The starting design was an antibody Fv that sat against a largely helical surface of an acyl carrier protein from Cyanobacteriota.

Starting design: VH: EVKLVESGGGLVQPGGSLKLSCATSGFNISHYKMYWVRQNSEKRLEWVAFIMDILDRKFYADIVKGRFTISRDNAKNTLYLQMSRLKSEDTAMYYCTRYSRYSSSSSGRFVYRYDWGQGTLVTVSA VL: DIQMTQTTSSLSASLGDRVTISCRASQDIFEILNWYQQKPDGTVKLLIFYADNLESGVPSRFSGSGSGTDYSLTISNLEQEDIATYFCQQYVNKSATFGGGTKLEIL

Target: MNTFESIQNTIYDVILMVIPYIEPEELQEDTDIFSLGLDSVNAMRLILHLQTEFGIGFGTADINFENFKTIANIARTVEQKVMLEMVSV

Predicted complex (target, then binder):
Amino acid sequence: MNTFESIQNTIYDVILMVIPYIEPEELQEDTDIFSLGLDSVNAMRLILHLQTEFGIGFGTADINFENFKTIANIARTVEQKVMLEMVSV
Amino acid sequence: EVKLVESGGGLVQPGGSLKLSCATSGFNISHYKMYWVRQNSEKRLEWVAFIMDILDRKFYADIVKGRFTISRDNAKNTLYLQMSRLKSEDTAMYYCTRYSRYSSSSSGRFVYRYDWGQGTLVTVSA
Amino acid sequence: DIQMTQTTSSLSASLGDRVTISCRASQDIFEILNWYQQKPDGTVKLLIFYADNLESGVPSRFSGSGSGTDYSLTISNLEQEDIATYFCQQYVNKSATFGGGTKLEIL
């Protein structure tokens, strides 16, 4: 399993935890998670869990509808943050 | 079965060095976030260091930065904590832990699990 | 860092009692909180994750609750095996921190 695929799997798990009424079959890598009922409070919980799971910090520029719309988009954002953190250290 | 066994603790003088090991079995250490957590004589628990399952990124508590180094040897399935310039406040029981997530078939939610070793005692005393 | 406070450091109760152990965070932690049990022999086990979810294999007499900054662990029908120290832990950010612990003794 490659790094991007591992990131996607972690995001999948976190979303199911944050929105527990989603059936696993409803959630794919390109599913619009806001359409599944992700509200602003649960979006904050999602962000916080992802920060813990990946050891990253999201800034205000990272937190927007497009970046958090799908598992694939979140994974791309996470990968960028992880790589930026390694370069700046 | 998941098993974590710490070793390498002992008595050491201030300014000294010590290397802790955590031998693991039942899982591939490279696939999990791994922690060192310590408990002092007042029973306070604090995280010391952890290593990520992605790109082996390493994180340290401020109180140990520059003095401690976490690492792992995937071929030996072993986690390490290299400690240097030890101080009396580093005296503690040091635990190795594995963080994991799995899907609960009964609840439909993901369950977080921390598997803990038995600990190894480090005493820093003149 | 987010500070976790357990104001009660030691607590005594009788077999069959119901006890509540409190934990307060210095800021909202959005239910991103675990409870641990440490037996007298030093063995540490996770009891509750995400504030109120029971870990597999943990007896149903344990329960967690709370939101915002205030959280609780409740143990009903105390049994001898519940002699332990109980810790809360937030994991909102990379610097996960623990409460100071509450030691439970059974008379």

The structures and binding effects described here were computed estimates, presumably sensible but never measured. Binder residues carry H: (heavy chain) or L: (light chain), target residues have no prefix, and numbering is sequential along each chain.

In CDR-H3, H:Arg101 formed salt bridges with Asp13 and Glu53, H:Tyr99 hydrogen-bonded to Glu53, H:Phe110 lay against Asp13 and Leu16, and H:Tyr112 rested on Met17 and His49. CDR-H2 covered Phe54, Gly55 and the C-terminal helix, where H:Arg57 paired with Glu85. The light chain lay along the helix from Met44 to Thr52, with salt bridges from L:Glu31 to Arg45 and from L:Lys94 to Glu85. This design was the first template, meaning the best design so far, on which substitutions were made and against which they were judged.

## Design 1

H:arginine 101 to histidine, with L:tyrosine 50 to threonine, was predicted to impair binding. The arginine had bridged Asp13 and Glu53, and the CDR-L2 tyrosine had leaned on His49. The shorter replacements may have fallen short of those partners, but the complex could not be modelled reliably.

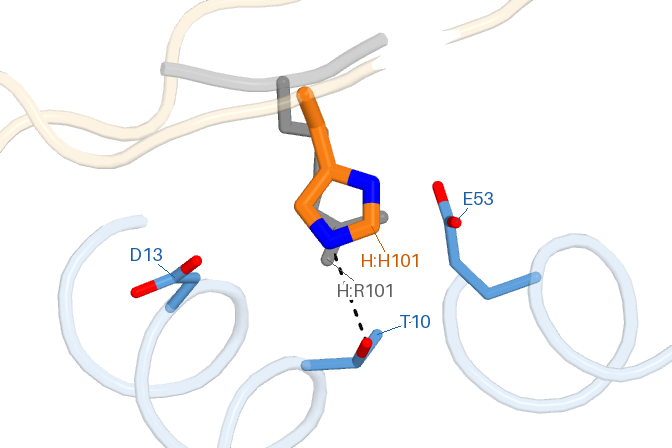
H:arginine 101 to histidine near Thr10, Asp13 and Glu53, with the old side chain gray, the new one orange and target residues blue. The close-ups each come from a single predicted structure, whose polar contacts are dashed; the description keeps to bonds found in a majority of the models.

## Design 2

With H:arginine 101 to valine alone, computed binding went down sharply. No dependable pose emerged, but a short, neutral side chain cannot form salt bridges to Asp13 and Glu53. The long, positive arginine was probably an anchor between these two acids.

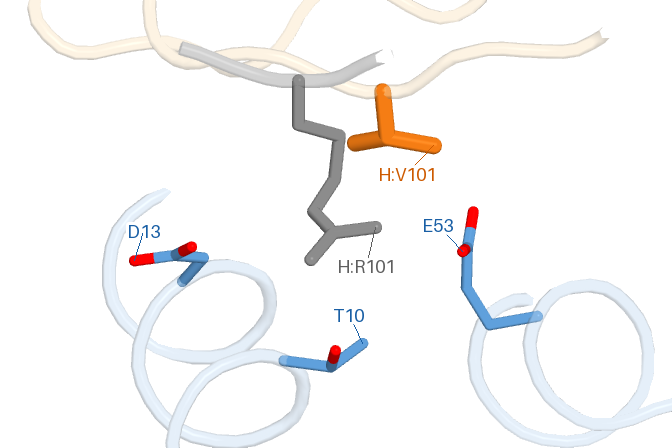
H:arginine 101 to valine, with the target's Thr10, Asp13 and Glu53.

## Design 3

This design combined H:lysine 33 to tyrosine with L:tyrosine 91 to aspartate and ranked far lower. The CDR-H1 lysine had grazed Thr52 and Glu53, while the CDR-L3 tyrosine had hydrogen-bonded to Thr52 through its backbone. Removing a positive charge and adding a negative one may have suited the surroundings of Glu53 poorly, though the new arrangement was uncertain.

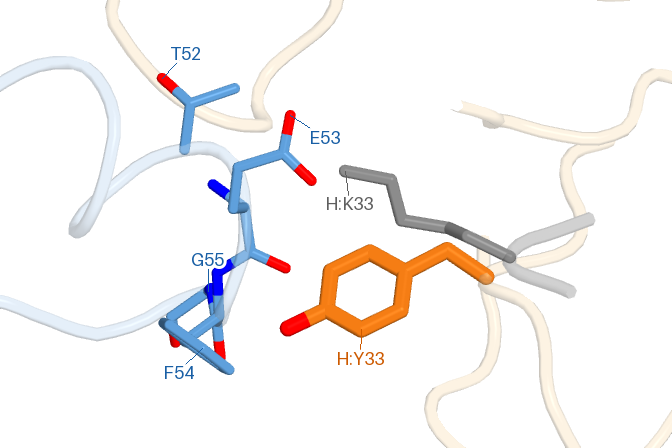
H:lysine 33 to tyrosine, laid onto the template's pose beside Thr52, Glu53, Phe54 and Gly55.

## Design 4

Changing H:arginine 101 to aspartate and H:phenylalanine 110 to leucine lowered computed binding. Both original residues had contacted Asp13, and their replacements could not be placed with confidence. An aspartate would be expected to repel Asp13 and Glu53, although this design alone could not separate the two substitutions.

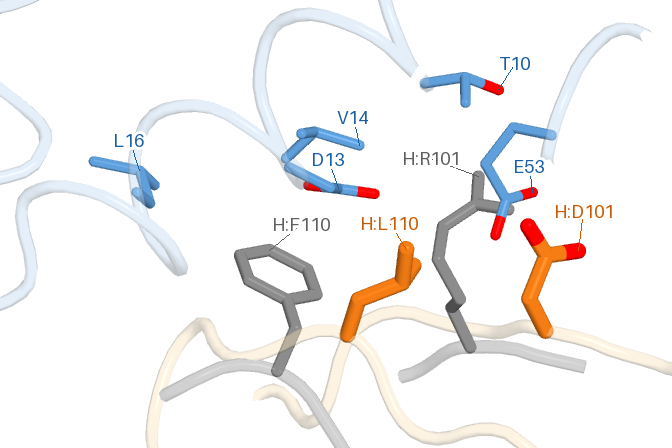
H:arginine 101 to aspartate and H:phenylalanine 110 to leucine, among Thr10, Asp13, Val14, Leu16 and Glu53.

## Design 5

H:tyrosine 99 to aspartate and H:phenylalanine 110 to glutamine left computed binding about level. H:Asp99 put a like charge near Glu53 in place of a hydrogen bond, and H:Gln110 touched Asp13 but not Leu16. Other losses included the salt bridge from H:Arg101 to Asp13. New packing of L:Phe49 on Met17 and L:Tyr50 on Val18 may have compensated. The template was unchanged.

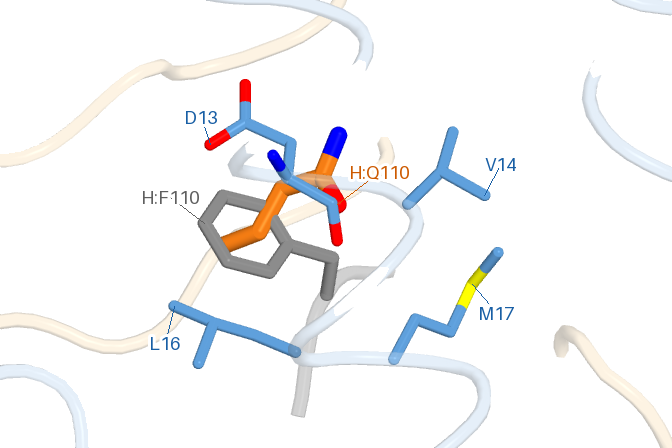
H:phenylalanine 110 to glutamine beside Asp13, Val14, Leu16 and Met17.

## Design 6

Substituting L:tyrosine 91 to tryptophan made little predicted difference and was not kept. The backbone hydrogen bond to Thr52 survived, and the larger ring also settled against that residue. The site apparently had room for a bigger aromatic group without rewarding it.

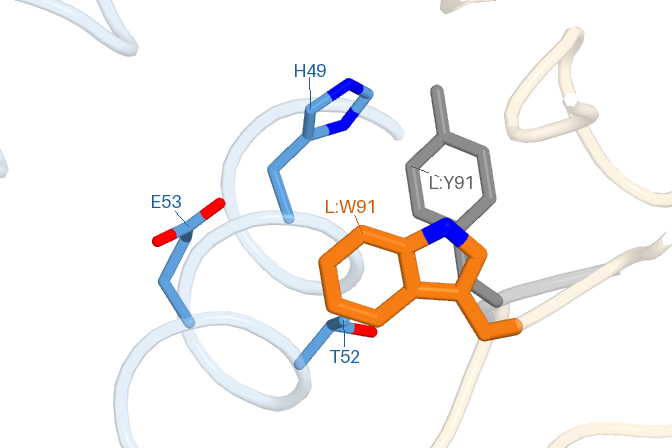
L:tyrosine 91 to tryptophan, with His49, Thr52 and Glu53.

## Design 7

With L:lysine 94 to histidine, the design ranked alongside the template, which stayed in place. The histidine kept the contact with Gly55 and reached Ile56 but gave up the salt bridge to Glu85, while H:Tyr112 came off His49. That salt bridge seemed dispensable, perhaps because H:Arg57 also paired with Glu85.

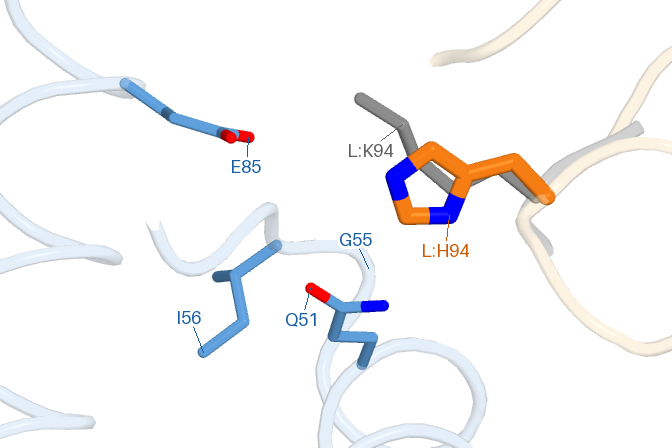
L:lysine 94 to histidine near Gln51, Gly55, Ile56 and Glu85.

## Design 8

H:lysine 33 to isoleucine, together with H:phenylalanine 59 to tyrosine, was predicted to impair binding severely. The lysine had sat near Glu53, and the CDR-H2 phenylalanine against Gly55. Losing a polar group beside the acid or crowding the glycine with a hydroxyl could each have hurt, and there was no trustworthy pose to distinguish them.

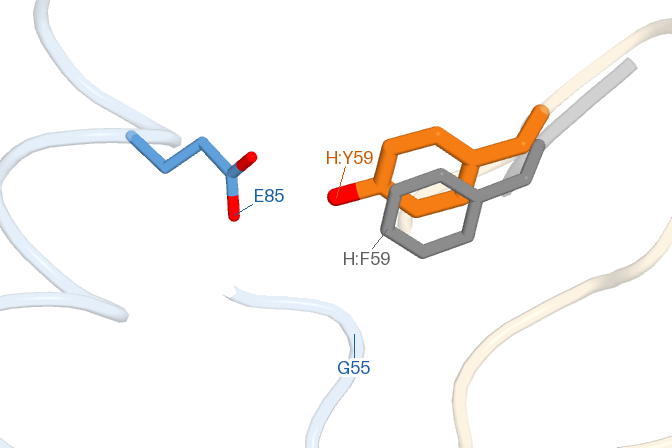
H:phenylalanine 59 to tyrosine, overlaid on the template's pose near Gly55 and Glu85.

## Design 9

After the single substitution of L:isoleucine 32 to lysine, computed binding fell steeply. This CDR-L1 isoleucine had nestled against Leu48 and His49. The variant's placement was unresolved, but a charged side chain probably fitted badly against the nonpolar Leu48, with the positive Arg45 nearby.

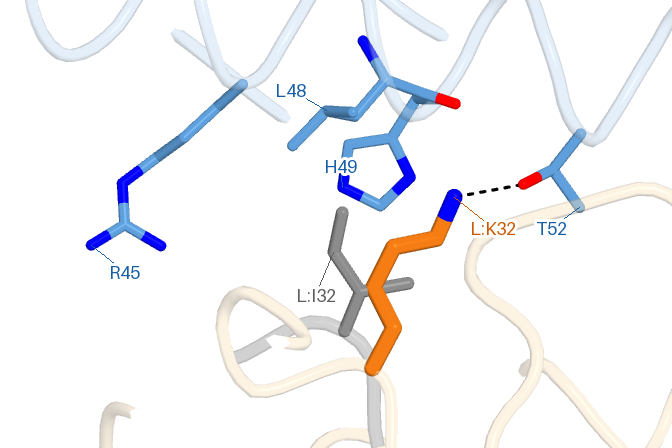
L:isoleucine 32 to lysine, with Arg45, Leu48, His49 and Thr52.

## Design 10

Pairing H:lysine 33 to histidine with L:tyrosine 91 to threonine gave a design that ranked lower. The histidine gained a hydrogen bond to the Glu53 backbone. However, L:Thr91 only brushed Thr52, without the former backbone hydrogen bond, and H:Arg57 left Val82. These losses, or that of the lysine's charge, presumably outweighed the gain.

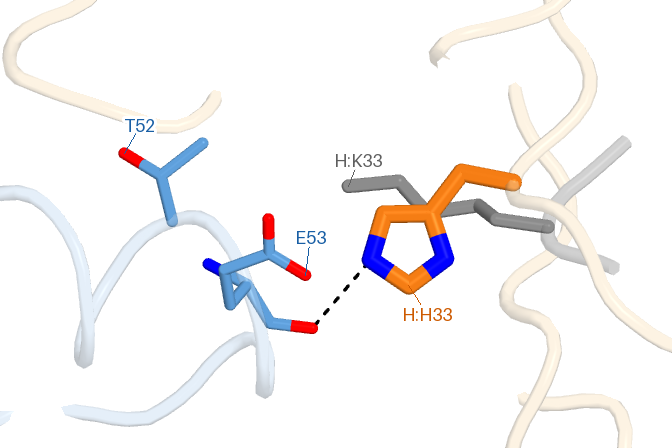
H:lysine 33 to histidine beside Thr52 and Glu53.

## Design 11

H:tyrosine 112 to glutamate and L:phenylalanine 30 to leucine sent computed binding far down. The tyrosine had covered Met17 and His49, and the phenylalanine Met44 and Leu48. Broad rings plausibly suited these largely nonpolar patches better than an acid and a smaller side chain, but no reliable structure showed which mattered more.

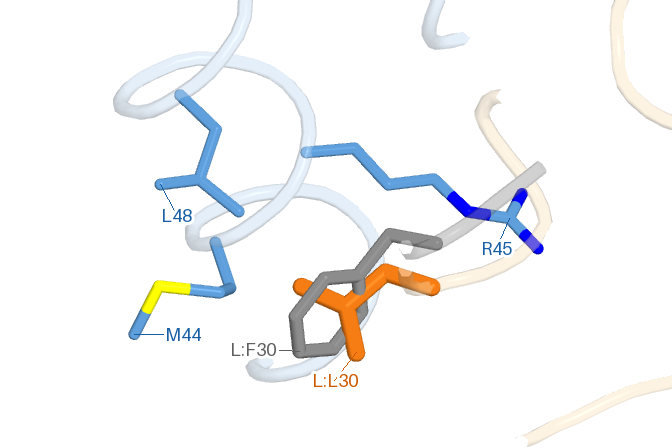
L:phenylalanine 30 to leucine near Met44, Arg45 and Leu48.

## Design 12

The design carrying H:arginine 101 to glutamine and L:isoleucine 32 to tyrosine ranked much lower. Glutamine lacked the charge that had paired with Asp13 and Glu53, and tyrosine may have been too bulky for the isoleucine's place at Leu48 and His49. With the pose in doubt, both explanations remained tentative.

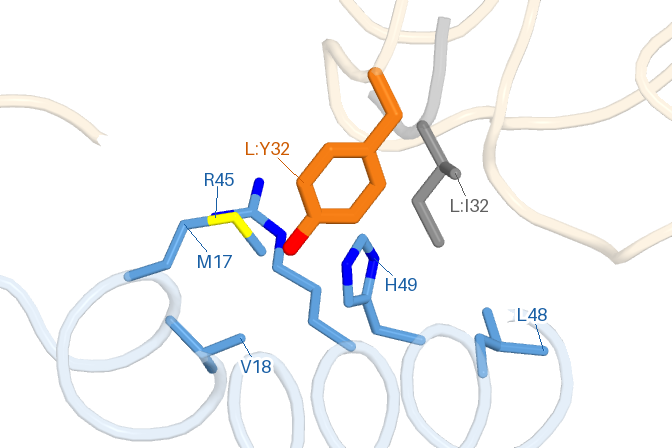
L:isoleucine 32 to tyrosine among Met17, Val18, Arg45, Leu48 and His49.

## Design 13

On its own, H:phenylalanine 110 to leucine left computed binding essentially unchanged and was not adopted. The leucine stayed on Asp13 and touched Met17 instead of Leu16. An aromatic ring thus seemed unnecessary here, which pointed to H:Asp101 as the likelier cause of the drop in design 4.

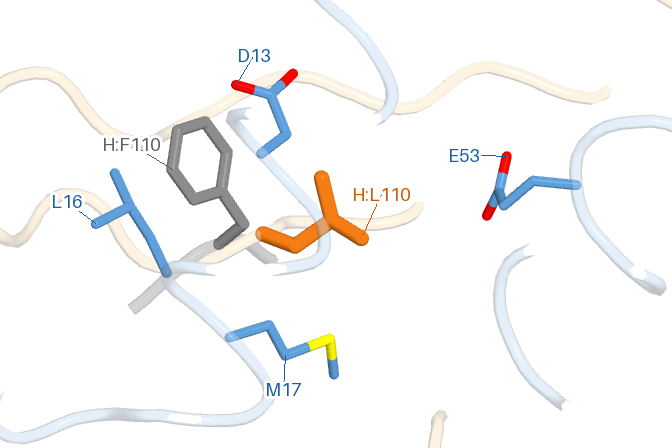
H:phenylalanine 110 to leucine, with Asp13, Leu16, Met17 and Glu53.

## Design 14

L:asparagine 93 to threonine and L:lysine 94 to arginine were together predicted to improve binding, and this design became the template. Local contacts did not explain it: L:Thr93 skimmed Thr52 as the asparagine had, and L:Arg94 lost the Glu85 salt bridge and only grazed Gly55 and Ile56. Over in CDR-H3, however, H:Arg109 gained hydrogen bonds to the backbones of Leu16, Pro20 and Ile22. The benefit may have come from a shift in how the whole Fv sat.

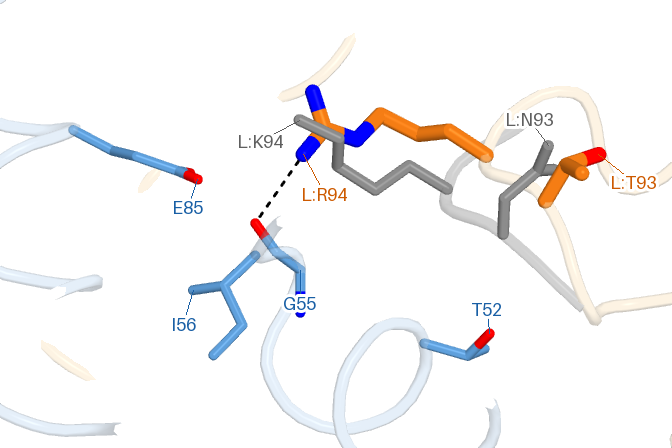
L:asparagine 93 to threonine and L:lysine 94 to arginine near Thr52, Gly55, Ile56 and Glu85.

## Design 15

With H:lysine 33 to arginine, computed binding went down. In the new template, the lysine had made both a salt bridge to Glu53 and a hydrogen bond to its backbone. Arginine bonded to the backbones of Thr52 and Glu53 but lacked the salt bridge, while H:Tyr99 lost Glu53 and H:Arg101 lost a hydrogen bond to Thr10. Despite some light-chain gains, the larger group seemed to disturb the network around Glu53.

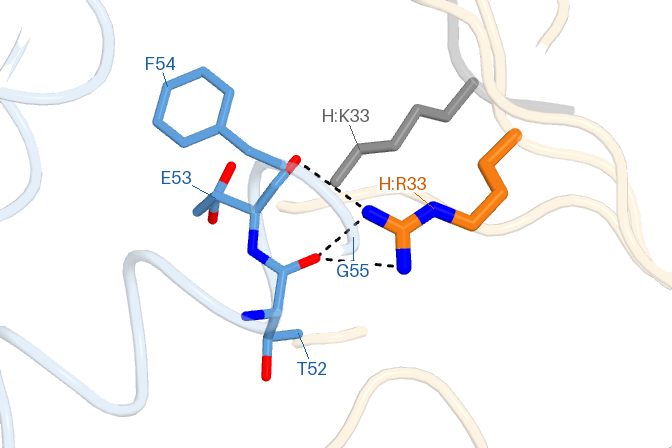
H:lysine 33 to arginine beside Thr52, Glu53, Phe54 and Gly55.

## Design 16

Combining L:isoleucine 32 to leucine with L:phenylalanine 49 to leucine was predicted to impair binding. L:Leu32 kept Leu48 and added His49, but the framework residue L:Leu49 no longer held Met17 as the phenylalanine had. L:Val92 also lost its backbone hydrogen bond to Thr52. Either loss could have accounted for the decline.

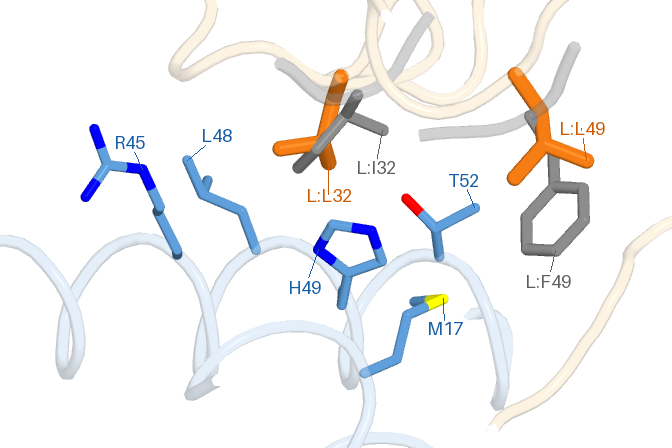
L:isoleucine 32 to leucine and L:phenylalanine 49 to leucine, with Met17, Arg45, Leu48, His49 and Thr52.

## Design 17

H:phenylalanine 110 to proline ranked higher and was carried into the template. The proline kept the phenylalanine's contacts with Asp13 and Met17 but not Val14. H:Arg101 gained packing on Asp13, and H:Tyr112 lost a hydrogen bond to His49. Since leucine had been neutral here on the earlier template, the gain may have reflected proline's stiffening of the loop more than its smaller size.

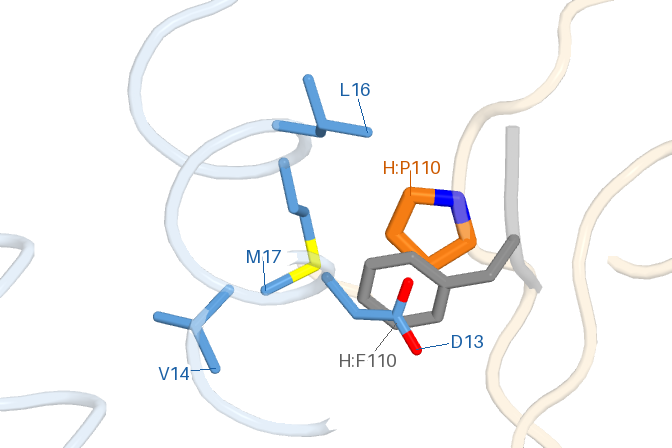
H:phenylalanine 110 to proline near Asp13, Val14, Leu16 and Met17.

## Design 18

With H:isoleucine 29 to valine and H:serine 103 to arginine, computed binding went up, and both were kept. The serine had scarcely reached Asp13. The arginine formed a salt bridge with it, lay along Tyr12 and Asp13, and hydrogen-bonded to the Asn9 backbone, while H:Tyr112 regained His49. Neither residue at H:29 made steady target contact, so the arginine was the likelier contributor, although it was never tested alone.

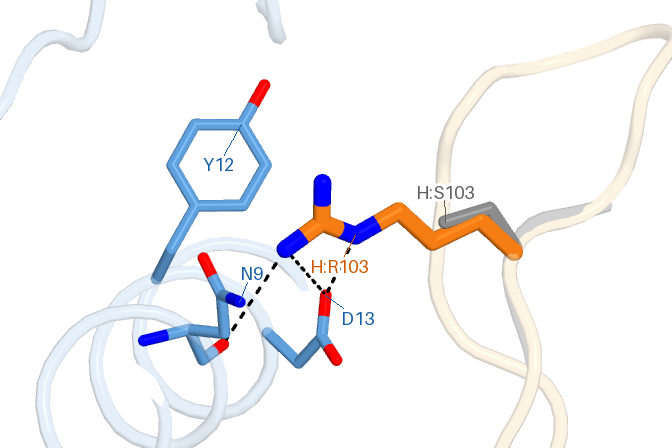
H:serine 103 to arginine beside Asn9, Tyr12 and Asp13.

## The final design and what the predictions favored

Design 18 was the best overall and ranked far higher than the start, with a confidently predicted interface. It carried L:Thr93 and L:Arg94 from design 14, H:Pro110 from design 17, and its own H:Val29 and H:Arg103.

Final design: VH: EVKLVESGGGLVQPGGSLKLSCATSGFNVSHYKMYWVRQNSEKRLEWVAFIMDILDRKFYADIVKGRFTISRDNAKNTLYLQMSRLKSEDTAMYYCTRYSRYRSSSSGRPVYRYDWGQGTLVTVSA VL: DIQMTQTTSSLSASLGDRVTISCRASQDIFEILNWYQQKPDGTVKLLIFYADNLESGVPSRFSGSGSGTDYSLTISNLEQEDIATYFCQQYVTRSATFGGGTKLEIL

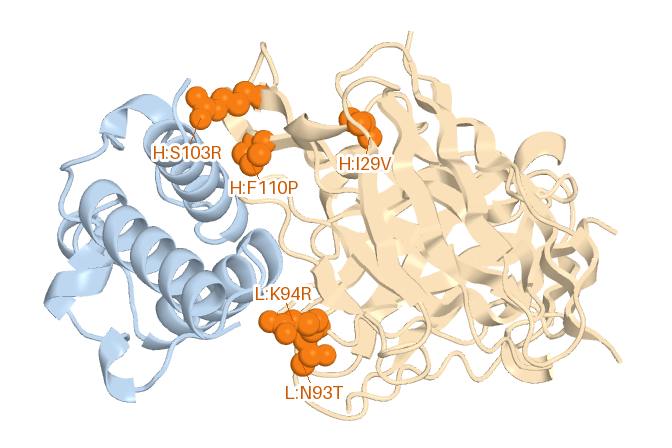
The whole final complex, with the target pale blue, the binder pale orange and side chains that differ from the start as orange spheres.

The predictions favored long, positive side chains facing Asp13 and Glu53: arginine at H:101, lysine at H:33 and probably arginine at H:103. Every design that replaced H:Arg101 or H:Lys33 ranked lower, even when arginine preserved the lysine's charge.

They also favored nonpolar and aromatic cover over Met17, Met44, Leu48 and His49. This came from L:Ile32 and, on the evidence of paired substitutions only, the rings at L:30, L:49, L:50 and H:112. Hydrogen bonds from the CDR-L3 backbone to Thr52 completed the interface, along with the never-substituted H:Arg57, H:Arg109 and aliphatic CDR-H2 residues over Phe54, Val82 and Met86.

H:110 tolerated several side chains and did best with proline, L:91 accepted either tyrosine or tryptophan, and L:94 did not need its salt bridge. The predictions argued against neutral or acidic residues at H:101, a lysine at L:32, and combinations that removed the rings covering the target's nonpolar patches.